The starting design is a 94-residue minibinder that rests two helices against its target, a DUF4375 domain-containing protein from Planctomyces sp. SH-PL14.

Target sequence: MTIQQMQQFRGSSEDLSRRLVRAGIAFETIARDRIDFAEGVSQELQDLGNSILATWDWEAPFCPESVYMFQLRKAMRETLIVPGAPQYGDTLSALEAYIEAAEDADLADEFAAAEVRRDHQTVEGLALMFNWTDDNVDDLFRLAATK

Starting design: HHHEEEEEEEEEEEEEREIRREFFRALKRVRRKAKSMGPEDAKELAESVFEEFLKEFNADNEEIRKKLENMHEFFKFSIEIAAAQKEDEEEEES

Here is the predicted structure of the unmutated complex.
């Protein structure tokens, strides 16, 4: 195993750890083929964790814990609402139109912040708005990190 | 009197947080059920949930009501987005 392969595995393992924590799944260790769940984790949560592991993309780039809001905005400008139908436009334009129409200062302030964490409530709202999976959001943050 | 005022403020703030949290959970549940519906049916479900939620929590506070209305309108928009995404996926497969 090369140094690059070890770094990729560590980054991917960290991303998986954050996914499990977000799902409320307590664990002790992670391997490519198993999760060592903490004592008292329900069978339902263990099944969910194993399902996440079974489809986990170990080759995906590390997802940053946070990005600057300007990076997220640039990534959203490049992200179509409907990938195959550009006439629906990009996600940033839709978000900005919604913020303006809502006339909600608290909402506007959330998207005026300098930085946004991957696990922040604001990101959960974006995922609901655009019907994004956790994988979609991870990819958005990976893209934002390049901006 | 100070203790009573402080307890009422804390109860009111906690109720506000609970109201917003419960509504967000309700919207997530609608999104899950809506996967098997057309957008018109999904919007009807969302409207029904919103109306029942307002009755259950008796949301007379104007600021809270405005925020819930914004969340409701936001969610109806997201239903249209999900429907458009699903149509695109079906086209790609054919």
């Amino acid at each position: 195993m090369t140094i690059q392969q070890m770094q990729q595995f560590r980054g991917s393992s960290e991303d998986l750890s954050r996914r499990l924590v977000r799902a409320g799944i307590a664990f002790e260790t992670i391997a490519r083929d198993r999760i060592d769940f903490a004592e008292g984790v329900s069978q339902e949560l263990q099944d969910l964790g194993n399902s996440i592991l079974a489809t986990w993309d170990w080759e995906a780039p590390f997802c940053p814990e946070s990005v600057y809001m300007f990076q997220l905005r640039k990534a959203m400008r490049e992200t179509l609402i409907v990938p195959g139908a550009p006439q629906y436009g990009d996600t940033l334009s839709a978000l900005e139109a919604y913020i303006e129409a809502a006339e909600d200062a608290d909402l506007a302030d959330e998207f005026a912040a300098a930085e946004v964490r991957r696990d922040h409530q604001t990101v959960e709202g974006l995922a609901l708005m655009f019907n994004w999976t956790d994988d979609n959001v991870d990819d958005l943050f990976r893209l934002a990190a390049t901006k | 009197h100070h203790h009573e005022e402080e307890e009422e403020e804390e109860e009111e703030e906690e109720e506000e947080r609970e109201i917003r949290r419960e509504f967000f959970r309700a919207l997530k549940r609608v999104r899950r059920k809506a996967k098997s519906m057309g957008p018109e049916d999904a919007k009807e479900l969302a409207e029904s949930v919103f109306e029942e939620f307002l009755k259950e929590f008796n949301a007379d506070n104007e600021e809270i009501r405005k925020k819930l209305e914004n969340m409701h309108e936001f969610f109806k928009f997201s239903i249209e987005i999900a429907a458009a995404q699903k149509e695109d996926e079906e086209e790609e497969e054919s």

The binder's first helix lies against target Glu124 and Leu128. Its third helix runs across target Tyr98, Met129 and Phe130 to the loop around target Gly84. Every structure and binding change here comes from computer prediction, with nothing measured in the lab. Each design mutates the best binder so far, called the baseline, and is compared with it.

Binder Ser78 rests against target Met129, and binder Ile81 against target Ile81 and Phe130. If Ser78→Phe and Ile81→Val were made, would binding suffer?

Prediction: Yes, severely, and no reliable binding arrangement emerges. A ring may crowd the serine's space, or valine may leave a gap; either mutation could be responsible.

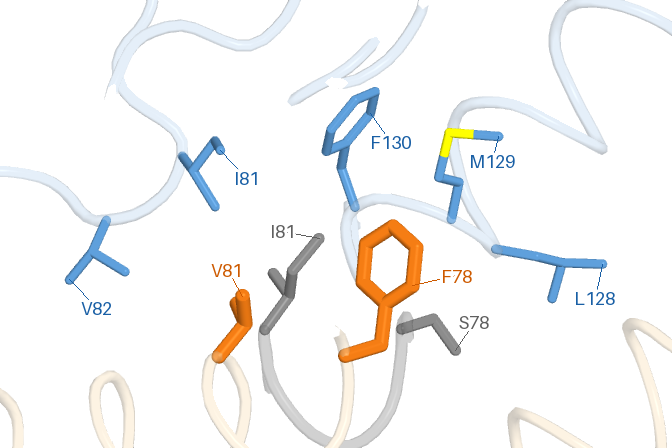
Ser78→Phe and Ile81→Val near target Ile81, Met129 and Phe130, with old side chains gray, new ones orange and target residues blue. The close-ups each come from a single predicted structure, whose polar contacts are dashed; a bond that most other predictions lack is treated as absent in the text.

Binder Arg31 hydrogen-bonds to the backbone of target Leu128 and leans on target Leu128 and Asn131, while binder Lys66 grazes target Ala102. Is a design with Arg31→Gln and Lys66→Arg likely to gain or lose affinity?

Prediction: Likely to lose affinity. Gln31 keeps the hydrogen bond but not the packing, and Arg66 only brushes target Asp106. Binder Asp88 also lets go of target Gly84. Arginine's length may matter at position 31.

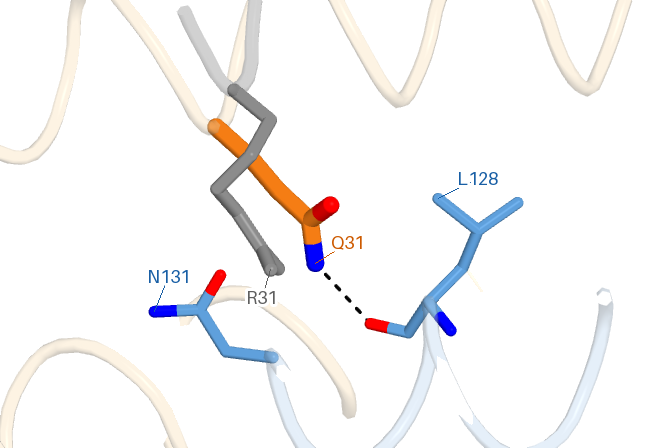
Arg31→Gln beside target Leu128 and Asn131.

Binder Asp88 touches target Val82 and Gly84, hydrogen-bonding to the latter's backbone. Would Asp88→Tyr hurt how this binder sticks?

Prediction: No, it should help, and this becomes the baseline. Tyr88 gives up the hydrogen bond but covers target Val82, Gly84 and Ala85. A broad ring probably suits these small, nonpolar residues better than a carboxylate does.

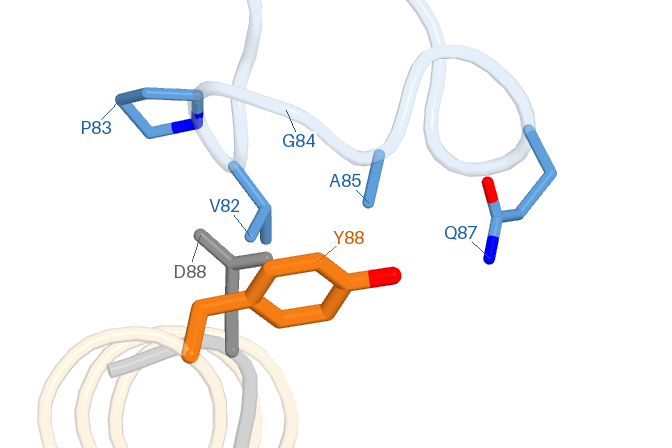
Asp88→Tyr beside target Val82, Gly84 and Ala85.

Binder Leu27 now only skims target Leu128, which binder Arg31 still holds. Is the effect of Leu27→Phe with Arg31→Ala on affinity enhancing, neutral or detrimental?

Prediction: Detrimental. Phe27 finds no lasting partner, and Ala31 scarcely reaches target Leu128. The binder shifts, and its Phe24 and Lys28 lose target Glu124. Removing arginine's hydrogen bond may unsettle the first helix, though the added ring could too.

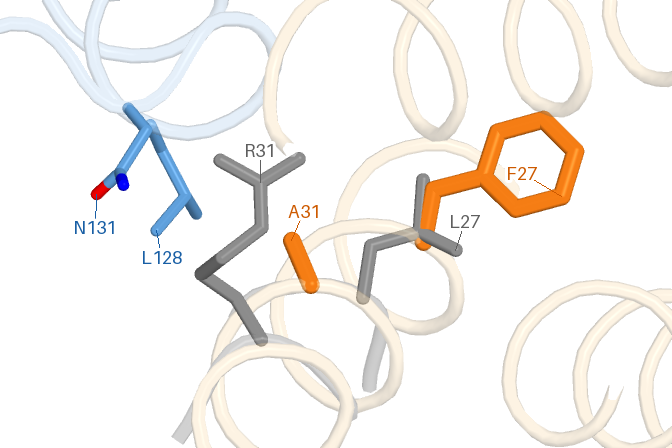
Leu27→Phe and Arg31→Ala near target Leu128 and Asn131.

Binder Lys67 touches target Asp104 and forms a salt bridge with target Asp106. True or false: Lys67→Arg, together with Arg31→Leu at the target Leu128 contact, strengthens binding.

Prediction: False; binding gets weaker. Arg67 keeps the salt bridge, but Leu31 loses the hydrogen bond and makes only glancing contact. Suspicion falls on position 31, since leucine has no polar tip to offer a backbone.

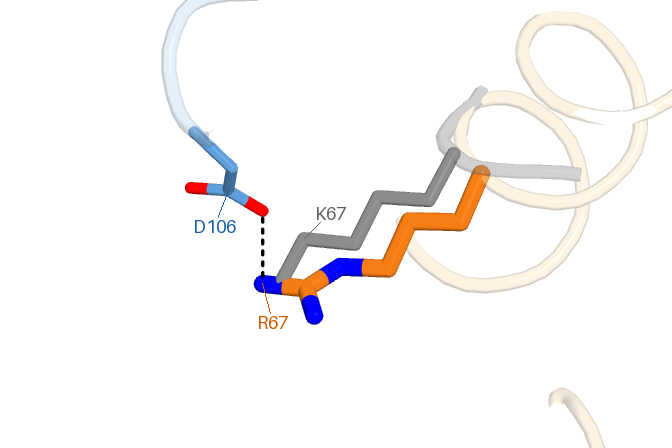
Lys67→Arg near target Asp106, with the old binder laid onto the new pose.

Binder Phe24 lies against target Glu124, Gly125 and Leu128, and binder Ile81 still meets target Ile81 and Phe130. With Phe24→Tyr and Ile81→Leu, would binding suffer?

Prediction: Yes, it would. Tyr24 trades target Glu124 for target Gln121. Leu81 makes only faint contacts, and binder Tyr88 loses part of its hold on the loop. Isoleucine's particular branching may fit this hydrophobic patch better.

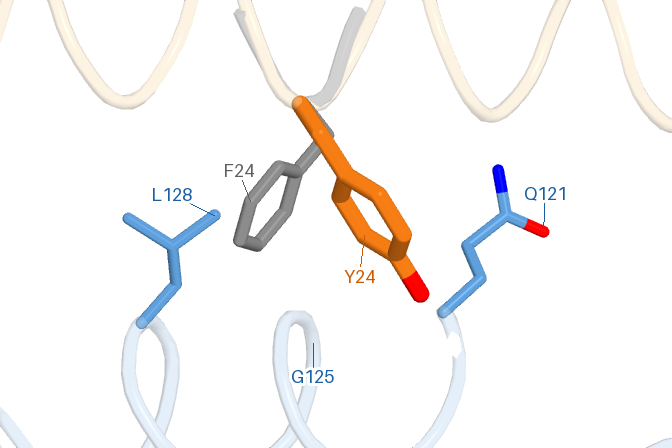
Phe24→Tyr near target Gln121, Gly125 and Leu128, with the old binder superimposed.

Binder Phe74 sits against target Tyr98 and Met129. Is the Phe74→Ile design likely to gain or lose affinity?

Prediction: Likely to lose affinity. Ile74 keeps both partners, but binder Phe24, Arg31 and Ala82 each lose a contact. This mutation comes alone, so the cost is its own; the larger, flat ring probably seats the binder better.

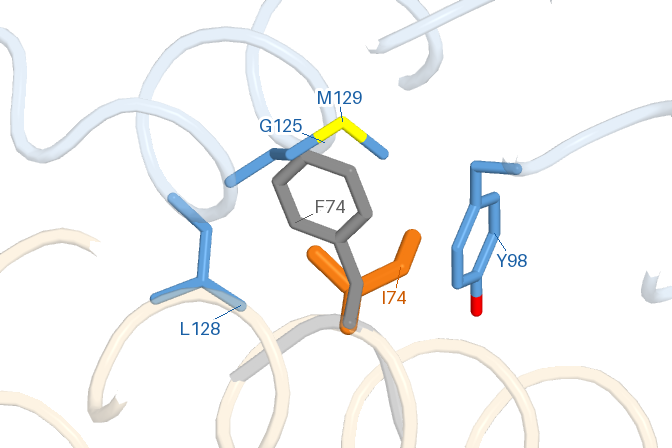
Phe74→Ile near target Tyr98 and Met129, with the old binder superimposed.

Return to binder Phe24, beside target Glu124 and Leu128, and binder Ile81, beside target Phe130. Would Phe24→Met with Ile81→Glu hurt binding?

Prediction: Yes, badly, leaving no trustworthy placement on the target. Burying glutamate's charge in a hydrophobic patch is the likelier problem, although methionine may contribute.

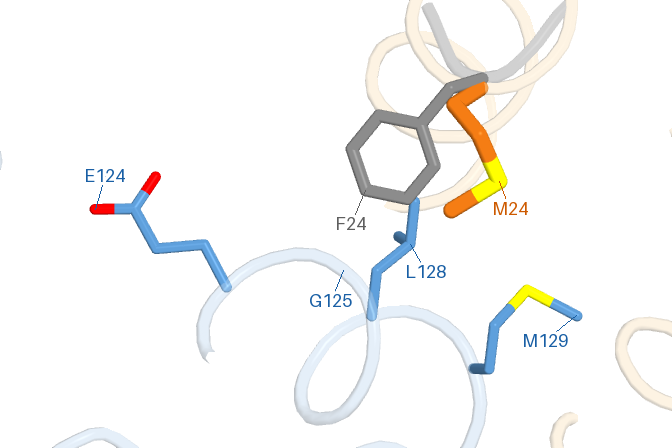
Phe24→Met near target Glu124, Gly125 and Leu128.

Binder Glu73 has no consistent partner on the target. How would you classify Glu73→Gly: enhancing, neutral or detrimental?

Prediction: Strongly detrimental. Gly73 merely brushes target Tyr98, and the contacts do not explain the loss. Glycine's flexibility may destabilize the helix that carries binder Phe74 and Phe77.

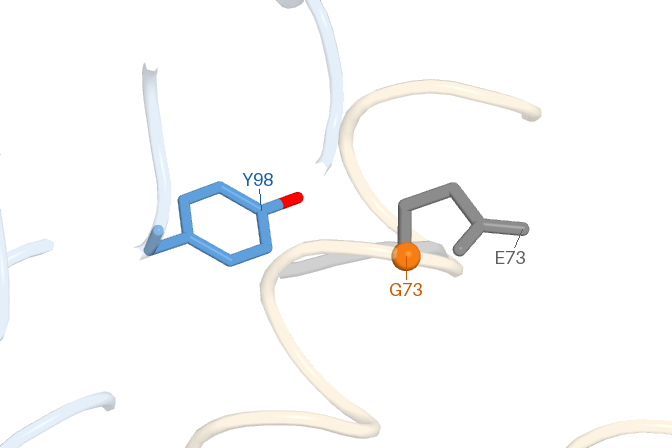
Glu73→Gly near target Tyr98, with the old binder superimposed.

Binder Phe24 touches target Glu124, Gly125 and Leu128, while binder Lys28 forms a salt bridge with that glutamate. True or false: Phe24→Arg with Lys28→His strengthens binding.

Prediction: True, binding improves greatly, giving a new baseline. Arg24 takes over the salt bridge and hydrogen-bonds to the backbone of target Arg22, while His28 has no lasting contact. The binder shifts: its Arg20 also pairs with target Glu124, its Lys66 with target Asp104, and its Lys67 with target Gln121. Binder Arg31 leaves target Leu128, and the bridge to target Asp106 goes. The new polar network probably outweighs these losses, though neither mutation is tested alone.

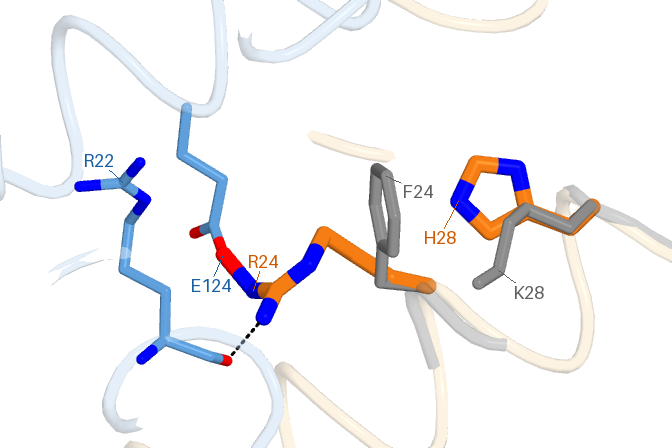
Phe24→Arg and Lys28→His near target Arg22 and Glu124, with the old binder superimposed.

Binder Arg31 now hydrogen-bonds to target Asn131, and binder Glu92 makes no regular contact. If Arg31→Val and Glu92→Leu were made, would binding suffer?

Prediction: Yes, greatly. The binder sits differently, with Val31 against target Met129 and Leu92 still unengaged. The lost hydrogen bond may have helped hold the helix in position.

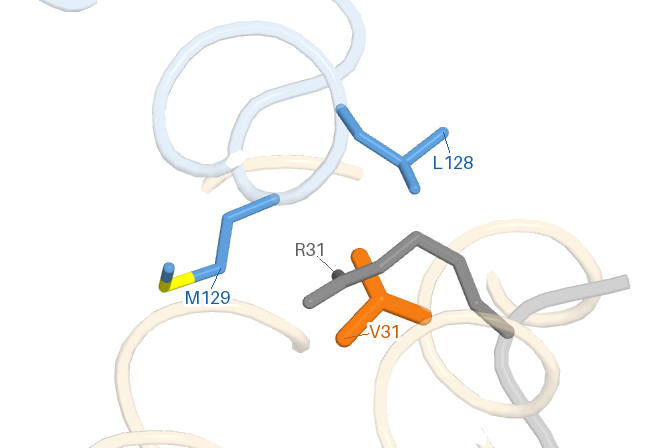
Arg31→Val near target Leu128 and Met129, with the old binder superimposed.

Binder Arg21 hydrogen-bonds to the backbone of target Val21 and Arg22 and touches target Ala23 and Gly24. Does Arg21→Lys gain or lose affinity when paired with Arg31→Val at the target Asn131 contact?

Prediction: Likely to lose a great deal. Lys21 disengages, Val31 hardly reaches the target, and the shifted binder loses salt bridges to target Glu124 and Asp104. Charge alone may not replace arginine's branched hydrogen-bonding tip, but valine could account for the loss too.

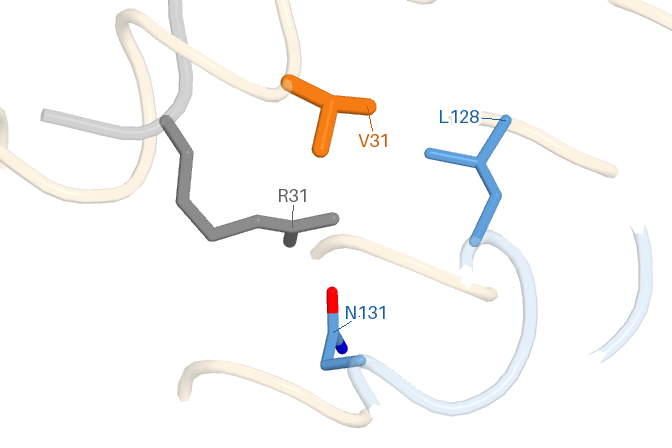
Arg31→Val beside target Leu128 and Asn131.

Binder Leu27 rests on target Leu128, and binder Lys66 pairs with target Asp104. Would Leu27→Phe with Lys66→Asn hurt how the binder sticks?

Prediction: Yes, considerably. Phe27 stays on target Leu128, but Asn66 loses its partner. The binder moves, breaking the links from its Arg20 and Lys67. Short, neutral asparagine cannot form the salt bridge, and the bulkier ring may add strain.

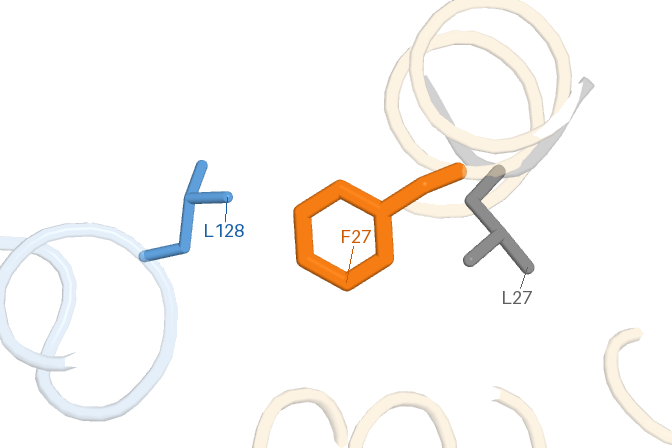
Leu27→Phe beside target Leu128, with the old binder superimposed.

Binder Arg20 forms a salt bridge with target Glu124, and binder Phe75 lightly touches target Leu128. Is Arg20→Ala with Phe75→Asn enhancing, neutral or detrimental?

Prediction: Highly detrimental. Neither new residue holds the target, and binder Leu27 and Lys66 lose their partners too. Removing the charge is a plausible cause, though Phe75 may also support the binder's own fold.

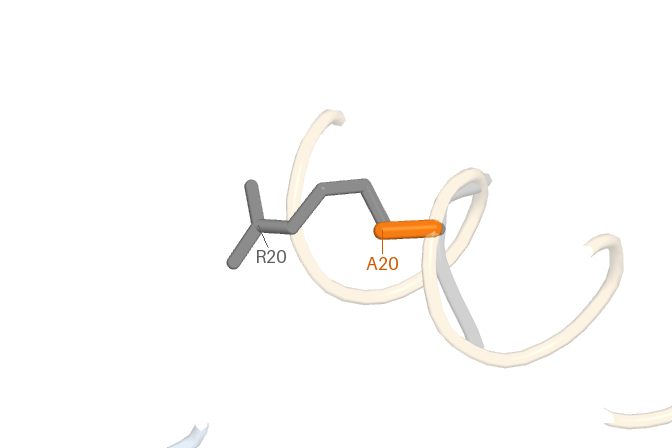
Arg20→Ala, with the old binder superimposed and no target residue close enough to draw.

Binder Phe74 and Phe77 both meet target Tyr98 and Met129, and Phe74 also touches target Gly125. True or false: Phe74→Ile with Phe77→Leu strengthens binding.

Prediction: False; binding weakens. Both replacements keep target Tyr98 and Met129, but Ile74 swaps target Gly125 for Leu128, and binder Lys66 loses its salt bridge. Smaller side chains probably fill this surface less well.

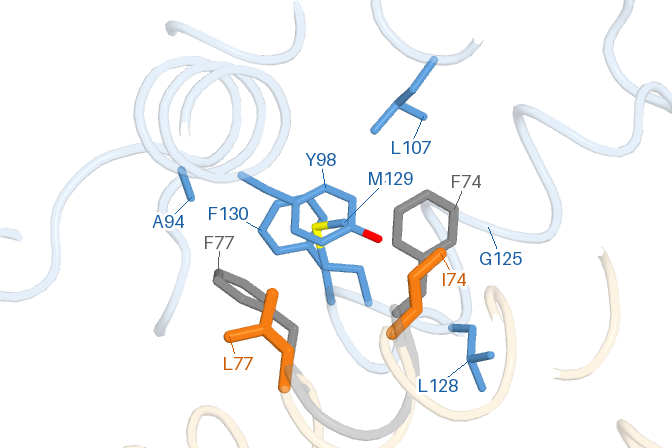
Phe74→Ile and Phe77→Leu near target Tyr98, Gly125, Leu128 and Met129.

Binder Glu11 stays clear of the target, while binder Lys67 hydrogen-bonds to target Gln121. With Glu11→Arg and Lys67→Arg, would binding suffer?

Prediction: No, it would improve, and both mutations enter the baseline. Arg67 reaches target Glu110 for a salt bridge, binder Arg20 picks up a hydrogen bond to target Gln121, and Arg11 remains unengaged. Lys67→Arg appeared earlier in a weaker design, but with Arg31→Leu and another pose. Here the new bridge probably helps, as may the extra positive charge facing an acidic target.

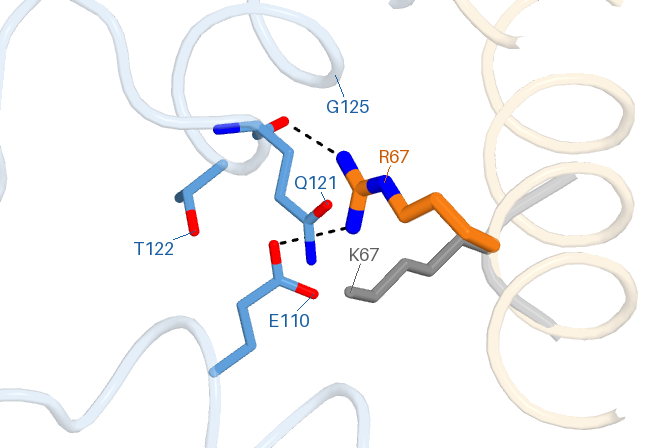
Lys67→Arg beside target Glu110 and Gln121.

Binder Arg31 holds target Asn131, and binder Phe74 now nestles among target Tyr98, Leu107, Gly125 and Met129. Is a design with Arg31→Val and Phe74→Ile likely to gain or lose affinity?

Prediction: Likely to lose heavily. Val31 detaches, Ile74 keeps only target Tyr98, and the binder shifts, breaking its Arg20 bridge to target Glu124. Two supports apparently weaken at once.

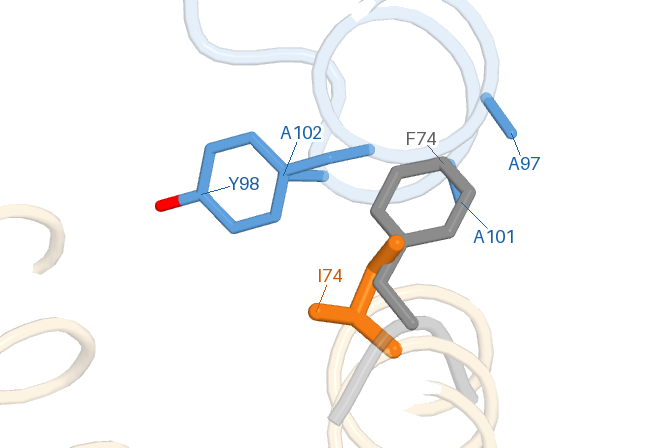
Phe74→Ile near target Tyr98 and Ala101, with the old binder superimposed.

The best design overall carries Glu11→Arg, Phe24→Arg, Lys28→His, Lys67→Arg and Asp88→Tyr. It is predicted to bind far better than the start, with a confidently modelled interface.

Its sequence: HHHEEEEEEEREEEEEREIRREFRRALHRVRRKAKSMGPEDAKELAESVFEEFLKEFNADNEEIRKRLENMHEFFKFSIEIAAAQKEYEEEEES

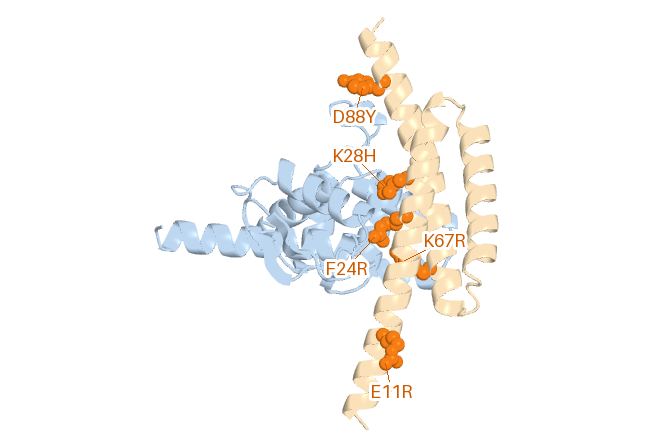
The final complex, target pale blue and binder pale orange, with side chains that differ from the start as orange spheres.

So what does this target want? The predictions favor a hydrophobic center: binder Phe74 and Phe77 over target Tyr98 and Met129, Leu27 against target Leu128, a small Ser78, and Ile81 against target Ile81 and Phe130. Tyrosine at binder position 88 covers the loop around target Gly84.

Around that center they favor long, positive side chains. Binder Arg20 and Arg24 pair with target Glu124, Lys66 with target Asp104, and Arg67 with target Glu110. Binder Arg21 lies along target Ala23 and Gly24, and Arg31 hydrogen-bonds to target Asn131.

They disfavor isoleucine at binder position 74 and glycine at 73, even though Glu73 has no steady contact. Every design replacing binder Arg31, Ile81 or Leu27 also fares worse, but always with a second mutation, so those warnings are less certain.